# A nanobody against the N-terminal domain of an ATP synthase delta/epsilon subunit

Target sequence: MAKLALQVEVRSRQGLMFEGELFALSSFNKTGPFDVLPTHTNFITMIKDKLTLRRQDGRTEEINVADGVMMVEGNKVKVFLGITKT

Starting nanobody (VHH) sequence: QVQLQESGGGLVQPGGSLRLSCAASGFTFSLYLMGWFRQAPGKEREFVAASQEGFTTKNYADSVKGRFTISTDNAKNTVYLQMNSLNSGDTAVYYCAAKRGYRLDGLTESSAEYWGQGTQVTVSS

Computed backbone of the complex, before any changes:
């Protein structure tokens, strides 16, 4: 059985920071920490603090997040960082 | 036009420390995987460390883990290499390198898109 995966893009005001397939994402919103797995759940949330990119091989990459928005549609995720100007 | 300019090399005694800097221009710094390679006399150039602004994950060669720390300063478009506990095996020309980092692939000599001119680090007894 093939494992489901997230198809993820992470963009900042300066451009595309990451594009690829991930096992999961983790971040923080106003209600606290949360995870995104390959599911058929749709939602949009503001994110903060940290975005953790969880690769299929178990390695993780972490991005500091001042502010951002995450849009989840099925197994596709788009993240936009730095949505407020500084 | 892309430029990478290293500085901070020099002569140091064993056990000493140096901090290398690489000022980058001509590309959007936060979108590039920045790193350091070194080449000792008579040897092939080898990977030392890599990092990208905005990411907290850092990559190091095994021979420098725990002694060297890579960091970035986006406001200055600069990547640093803090080298502690230096020994004679660290004597080399150190090169700054960069590649577009959007897939989080590693930085290798064959994948690097831009290189600096190098700065000499000499650890002498």
């Amino acid at each position: 059985m093939a494992k489901l995966a997230l198809q993820v893009e992470v963009r900042s005001r300066q451009g595309l920071m990451f594009e690829g397939e991930l096992f999961a994402l983790s971040s923080f919103n106003k209600t606290g920490p949360f995870d995104v797995l390959p599911t058929h759940t749709n939602f949009i949330t503001m994110i903060k603090d940290k975005l953790t990119l969880r690769r299929q091989d178990g390695r993780t990459e972490e991005i500091n997040v001042a502010d951002g928005v995450m849009m989840v549609e099925g197994n596709k995720v788009k993240v936009f960082l730095g949505i407020t100007k500084t | 036009q892309v430029q990478l300019q290293e500085s901070g090399g020099g002569l140091v005694q064993p056990g000493g420390s140096l901090r290398l800097s690489c000022a980058a221009s001509g590309f959007t710094f936060s979108l590039y995987l920045m790193g350091w390679f070194r080449q000792a006399p008579g040897k092939e150039r080898e990977f030392v460390a890599a990092s990208q602004e905005g990411f907290t994950t850092k990559n190091y060669a095994d021979s420098v883990k725990g002694r060297f720390t890579i960091s970035t300063d986006n406001a200055k478009n600069t990547v640093y290499l803090q080298m502690n506990s230096l020994n004679s095996g660290d004597t080399a020309v150190y090169y700054c390198a960069a590649k577009r980092g959007y897939r989080l692939d590693g930085l290798t000599e064959s994948s690097a898109e831009y290189w600096g001119q190098g700065t000499q680090v000499t650890v002498s007894s």

The target is a protein from Candidatus Amesbacteria containing the N-terminal domain of the ATP synthase F1 delta/epsilon subunit. The site consists mostly of strands and centres on target Gln14 to Gly20 and Thr60 to Asn64, along with Leu22, Leu53 and Arg55. Residues not labelled as the target's belong to the nanobody, and numbering is sequential along each chain rather than by an antibody scheme. All structures and outcomes here are computed predictions, untested by experiment.

At the start, CDR1 lies against target Gln14, Gly15 and Met17. In CDR2, Gly54 and Thr56 pair backbone to backbone with target Asn64 and Glu62, while Phe55 rests on target Met17, Glu61 and Ile63. CDR3 hydrogen-bonds to the main chain of target Leu16 and Glu19 and sets Leu104 against target Phe18 and Glu61. Each mutant is made from, and compared with, the parent sequence, meaning the best design so far.

1. With Thr56→Lys + Arg103→Lys, computed binding goes down. Lys56 keeps the backbone pairing with target Glu62 but loses threonine's side-chain hydrogen bond and sits near target Lys50, which may repel it in this pose. Residue 103 only grazes the target, before and after.

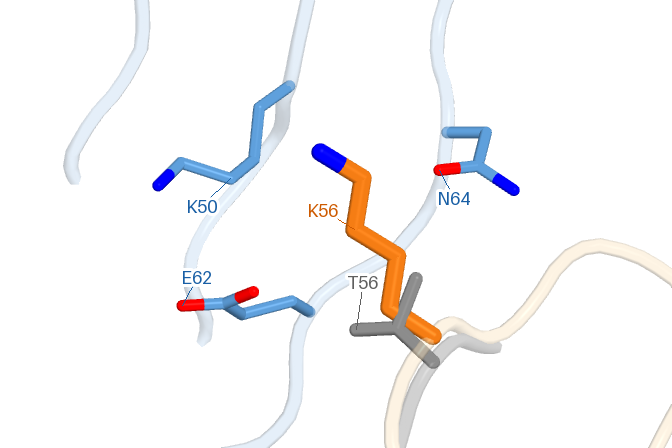
Thr56→Lys, with the old side chain gray, the new one orange, and target Lys50, Glu62 and Asn64 blue. These views use one predicted model apiece and draw its polar contacts as dashes; some don't hold up in repeat predictions, and the text doesn't count them.

2. Gln52→Arg + Tyr102→Thr + Arg103→Lys raises predicted affinity and becomes the parent sequence. Arg52 and Lys103 form new hydrogen bonds to the backbone of target Met17 and Glu19, respectively, while Thr102 preserves tyrosine's contacts. Leu104 gains target Arg55, and Phe55 leaves target Met17. Flexible donors reaching the target's main chain plausibly help, though no mutation is isolated.

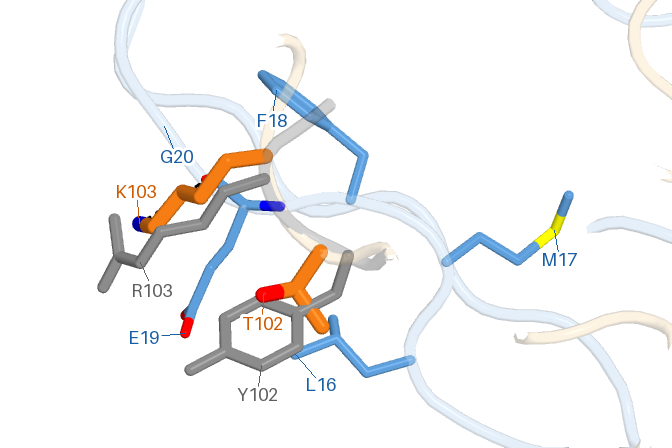
Tyr102→Thr + Arg103→Lys beside target Leu16 to Gly20.

3. For Thr28→Leu + Thr56→Val + Leu104→Val, predicted affinity falls sharply, and no reliable pose emerges. Valine lacks the hydroxyl that Thr56 offers target Glu62, and at 104 it may be too short to reach target Phe18 and Leu53.

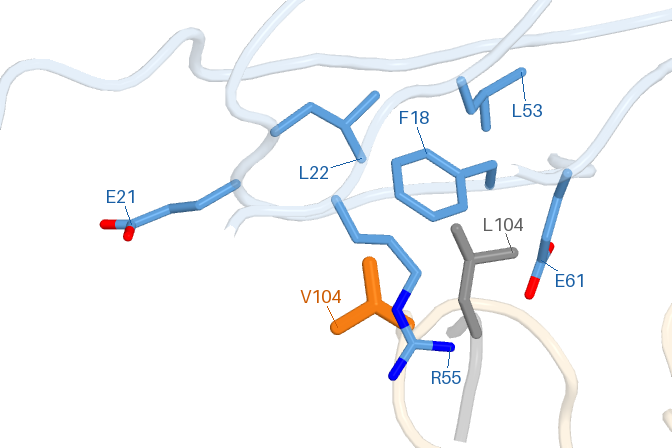
Leu104→Val with target Phe18, Leu53, Arg55 and Glu61.

4. Phe55→Leu sends computed binding far down, leaving the nanobody's placement uncertain. The parent's ring lies against target Glu61 and Ile63. Since leucine is also hydrophobic, the ring's size or flat shape probably matters.

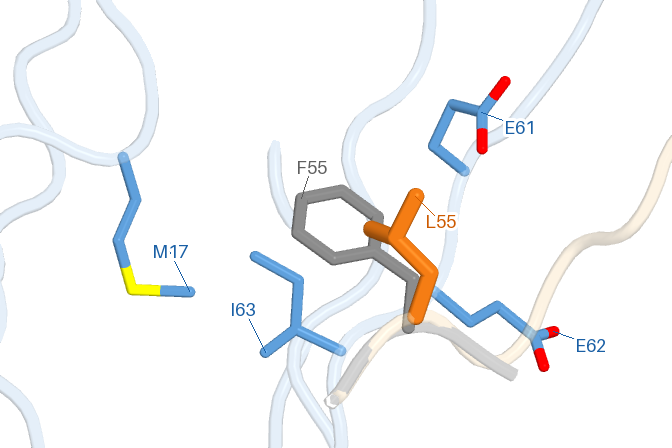
Phe55→Leu, laid onto the parent's pose, with target Met17, Glu61 and Ile63.

5. Ser30→Gly + Gly54→Phe + Thr56→Gly lowers predicted affinity greatly and yields no dependable complex. The glycines remove side chains that bond to target Gln14 and Glu62. Added bulk at 54 and flexibility at 56 may also unsettle CDR2's backbone pairing.

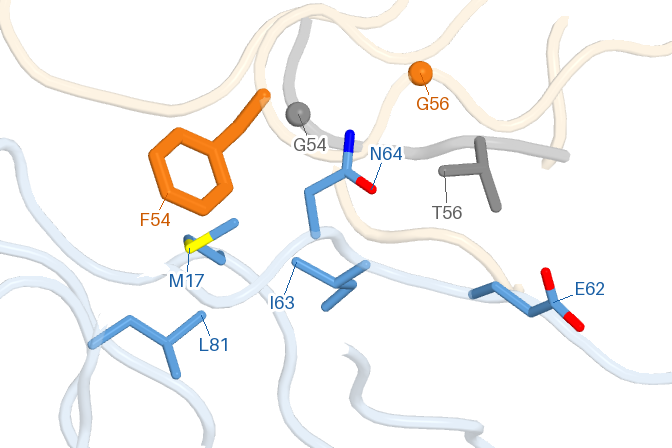
Gly54→Phe + Thr56→Gly, laid onto the parent's pose, near target Met17 and Glu62 to Asn64.

6. Gly54→Arg leaves computed binding about level and is not kept. Arginine retains the backbone bond with target Asn64, hydrogen-bonds to target Gln14 and touches target Met17, while Phe55 loses target Glu61. A large side chain fits here, but its extra contacts bring no clear gain.

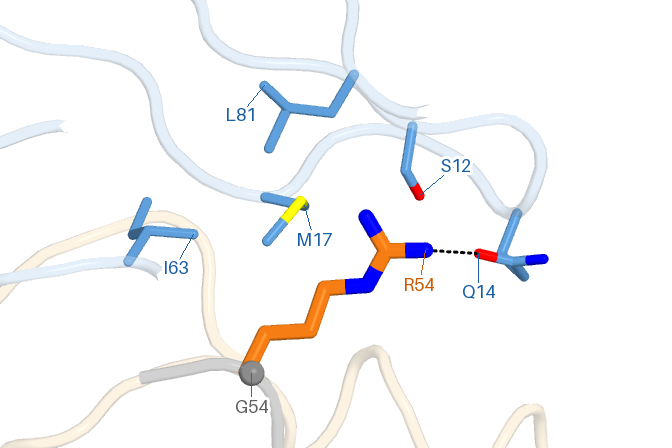
Gly54→Arg with target Gln14, Met17 and Ile63.

7. With Ser30→Ala + Ser111→Asp, computed binding goes up, and both mutations are carried forward. Ala30 gives up a hydrogen bond to target Gln14, and neither residue at 111 makes lasting contact, so direct contacts do not explain the gain. It may be indirect: Thr56 engages target Glu62 more closely, and Phe55 trades target Glu61 for Met17.

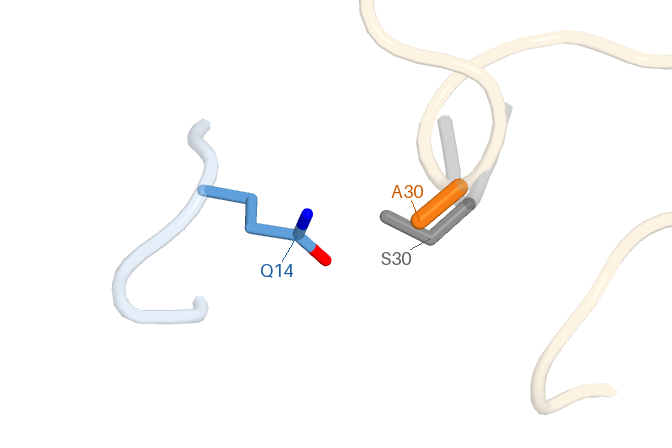
Ser30→Ala beside target Gln14.

8. Phe55→Tyr + Thr56→Val makes predicted affinity fall. The ring shifts from target Met17 to Glu61, and Val56 keeps its backbone pairing with target Glu62 but has no hydroxyl for further bonds. Either change could be responsible.

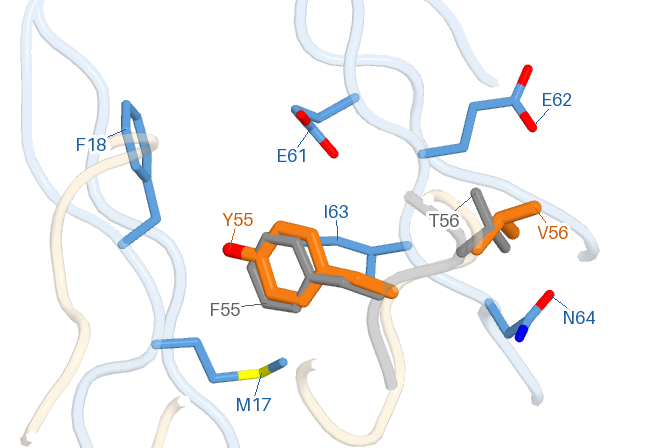
Phe55→Tyr + Thr56→Val with target Met17 and Glu61 to Asn64.

9. After Thr56→His + Gly101→Tyr, computed binding drops steeply. His56 hydrogen-bonds to target Glu62 and Asn64, and Tyr101 merely brushes target Met17, so the contacts offer little explanation. Losing glycine could strain CDR3, but that mutation is not tested alone.

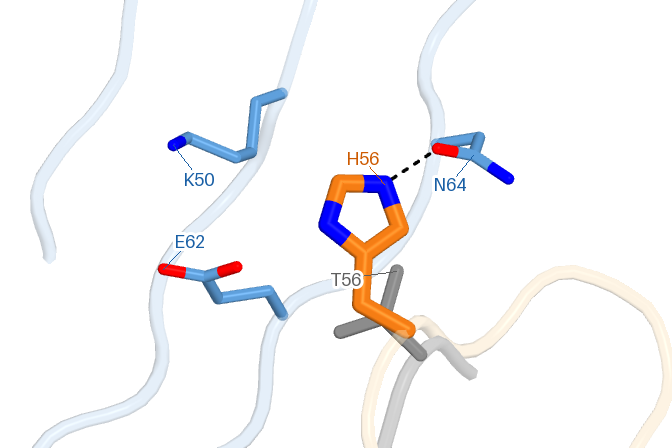
Thr56→His with target Lys50, Glu62 and Asn64.

10. Leu104→Gln lowers predicted affinity. Leucine nestles among target Phe18, Leu53, Arg55 and Glu61, whereas glutamine touches only the last. A polar amide seems a poor match for a patch built from hydrophobic side chains and the aliphatic stems of charged ones.

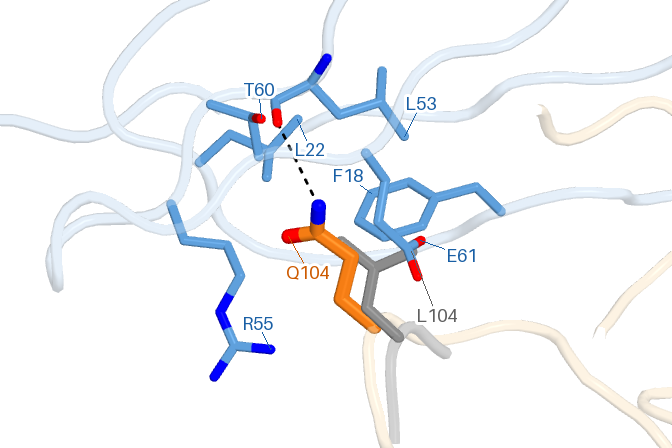
Leu104→Gln among target Phe18, Leu53, Arg55 and Glu61.

11. With Thr57→Asp + Thr102→Asn + Leu104→Thr, computed binding goes far down, and the pose is unresolved. Aspartate puts a negative charge where Thr57 bonds to target Glu61, and Thr104 offers less nonpolar surface than leucine. Both are plausible costs, inseparable here from any effect of Asn102.

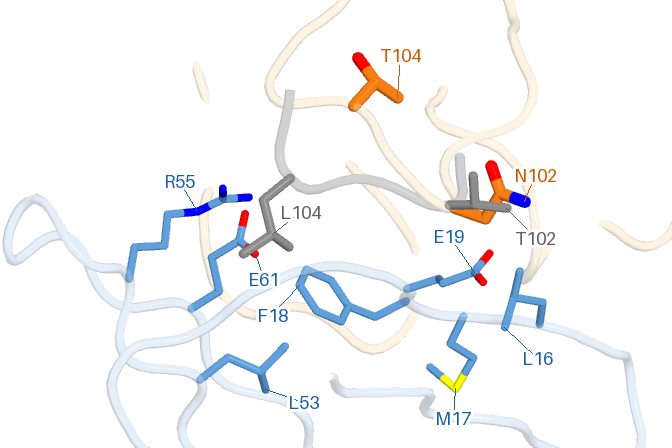
Thr102→Asn + Leu104→Thr with target Leu16 to Glu19, Leu53 and Arg55.

12. Arg100→Leu + Leu104→Met brings a large fall in predicted affinity, with no trustworthy pose. Leu100 cannot reproduce arginine's hydrogen bond to the backbone of target Leu16. Methionine keeps 104 hydrophobic, and whether it would be tolerated alone remains open.

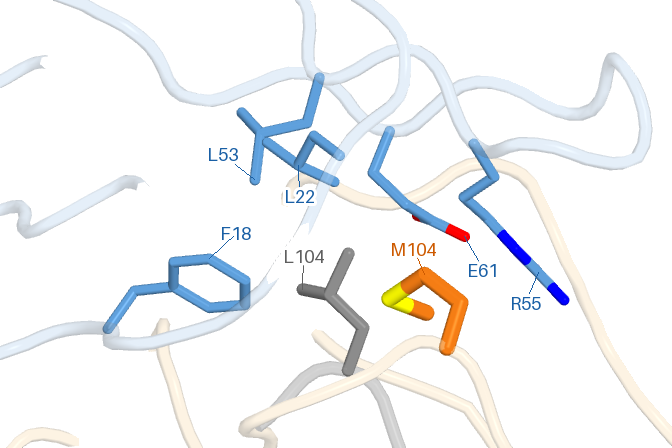
Leu104→Met with target Phe18, Leu53, Arg55 and Glu61.

13. For Phe55→Tyr alone, computed binding goes down. Tyrosine retains the ring's packing and adds a hydrogen bond to the backbone of target Met17, but Thr56 loses its side-chain bond to the backbone of target Glu62. Accommodating the hydroxyl may disturb the neighbouring residue.

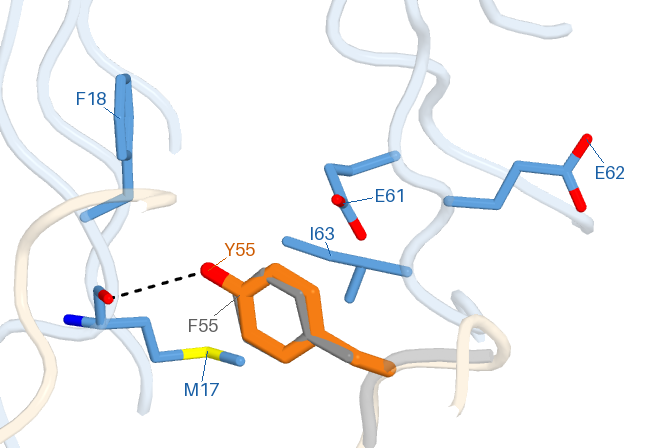
Phe55→Tyr against target Met17, Glu61 and Ile63.

14. Leu104→Ser reduces predicted affinity. Serine hydrogen-bonds to target Glu61 but no longer reaches target Phe18 or Leu53, and Thr57 loses its own hold on that glutamate. As with glutamine, lost hydrophobic contact is the likely cost.

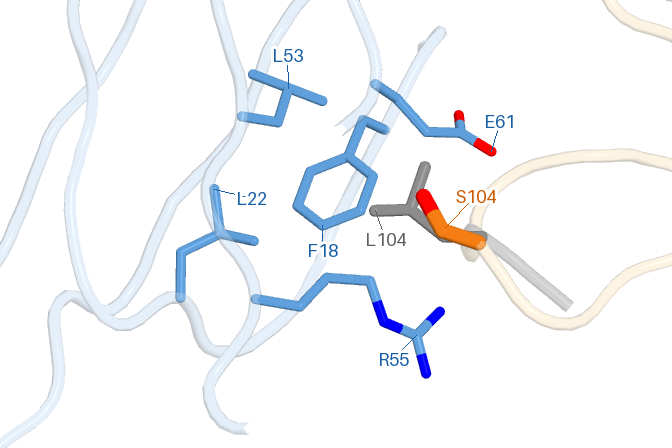
Leu104→Ser near target Phe18, Leu53, Arg55 and Glu61.

15. With Thr56→Lys, predicted affinity rises, and this mutant becomes the parent sequence. Lys56 forms a salt bridge with target Glu62 while keeping the backbone pairing, and the main chain at 56 and 57 now bonds to target Glu61. In mutant 1 the same lysine lies near target Lys50 and makes no salt bridge, which suggests that its value depends on how the surrounding sequence positions it.

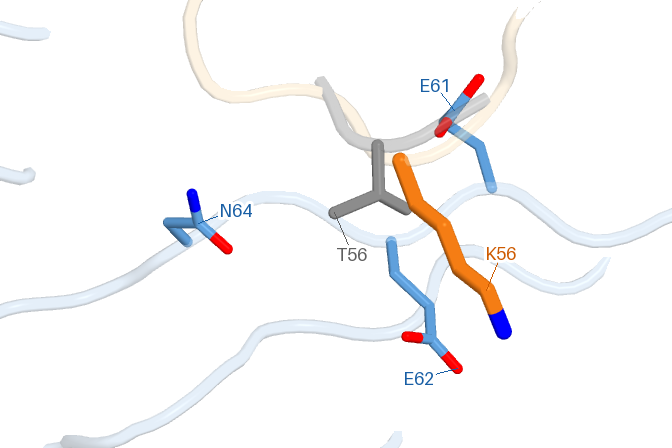
Thr56→Lys with target Glu61, Glu62 and Asn64.

16. Thr102→Leu + Lys103→Leu + Leu104→Trp drives computed binding down sharply. Tryptophan covers a wider patch, extending to target Leu22 and Thr60, but residues 102 and 103 lose their hydrogen bonds to target Glu19, and CDR2 loses its backbone bonds to target Glu61. Broader packing apparently cannot replace this polar network.

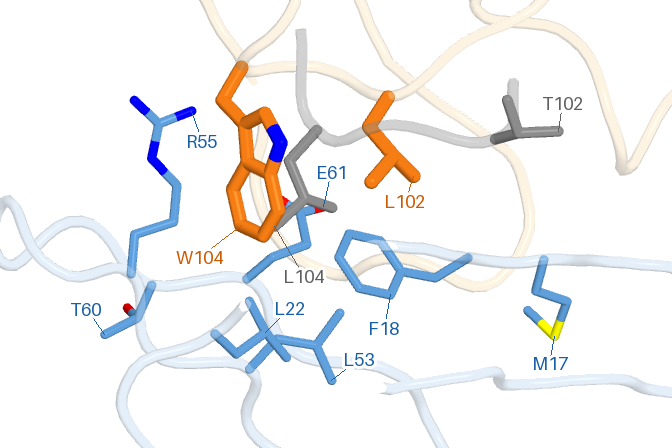
Thr102→Leu + Leu104→Trp with target Phe18, Leu22, Leu53, Arg55 and Glu61.

17. For Leu31→Asn + Phe55→Ile + Thr102→Trp, predicted affinity falls steeply, and the complex cannot be modelled with confidence. Removing the ring at 55 may be enough, judging by mutant 4. A polar residue facing target Gln14 and Gly15, or bulk beside target Leu16, could add to the loss.

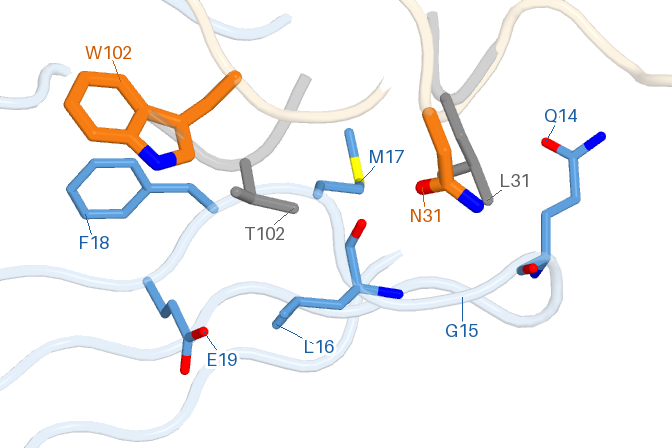
Leu31→Asn + Thr102→Trp, laid onto the parent's pose, along target Gln14 to Glu19.

18. Lys56→His takes computed binding down. Histidine preserves the backbone bonds and hydrogen-bonds to target Glu62 and Asn64, but the salt bridge disappears. A mostly neutral ring seems a poorer partner for the carboxylate than a charged amine.

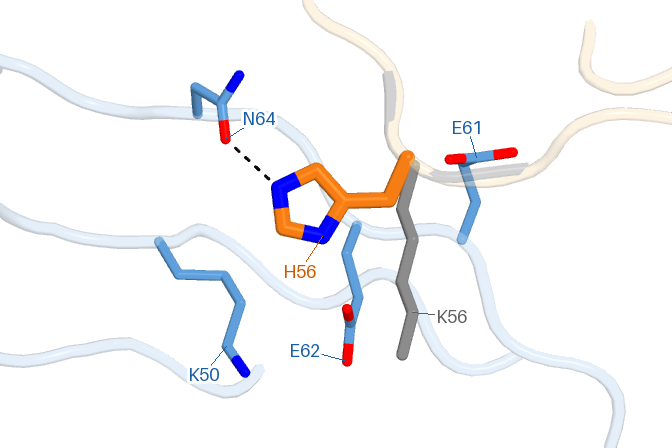
Lys56→His with target Lys50, Glu61, Glu62 and Asn64.

19. With Thr57→Pro + Leu104→Val, predicted affinity falls a long way. Proline has neither a backbone NH nor a hydroxyl and loses the bonds to target Glu61, while valine falls short of target Phe18 and Leu53. New contacts from Lys58 to target Thr60 and Glu61 evidently do not compensate.

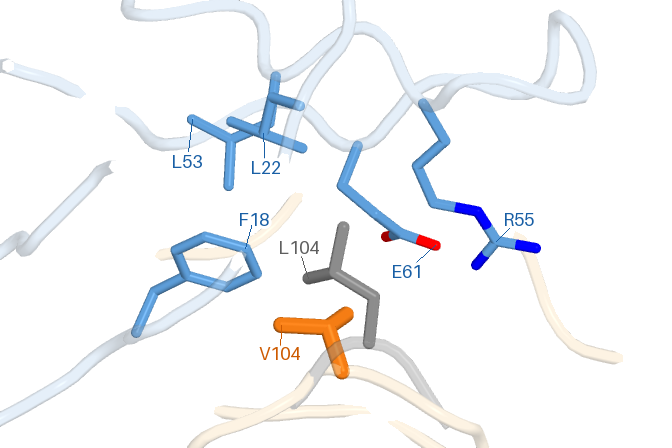
Leu104→Val beside target Phe18, Leu53, Arg55 and Glu61.

The best design overall is mutant 15, which has a confidently modelled interface and predicted affinity far above the start. It carries Ser30→Ala + Gln52→Arg + Thr56→Lys + Tyr102→Thr + Arg103→Lys + Ser111→Asp.

Final sequence: QVQLQESGGGLVQPGGSLRLSCAASGFTFALYLMGWFRQAPGKEREFVAASREGFKTKNYADSVKGRFTISTDNAKNTVYLQMNSLNSGDTAVYYCAAKRGTKLDGLTESDAEYWGQGTQVTVSS

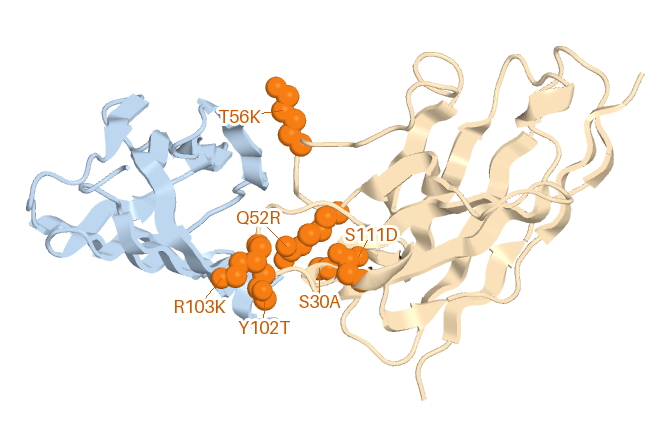
The final complex, with the target pale blue, the nanobody pale orange and side chains that differ from the start as orange spheres.

The predictions favor a binder that hydrogen-bonds to the main chain of both target stretches. Gly54 and Lys56 pair with target Asn64 and Glu62, while Arg100, Arg52, Thr102 and Lys103 engage the backbone of target Leu16, Met17 and Glu19. Position 56 does best with a lysine placed to reach target Glu62, and Thr57 supplies hydrogen-bond donors to target Glu61. The preferred packing comes from phenylalanine at 55, against target Met17 and Ile63, and leucine at 104, against target Phe18 and Leu53. Thr28 and Leu31 cover target Gln14, where a hydrogen bond from position 30 appears dispensable.

Single mutations argue against leucine or tyrosine at 55, polar residues at 104, and histidine in place of Lys56. Combined mutations warn, less specifically, against aspartate or proline at 57 and against hydrophobic replacements at 100 to 103. Extra contacts alone do not reliably raise predicted affinity, particularly when they displace existing backbone hydrogen bonds.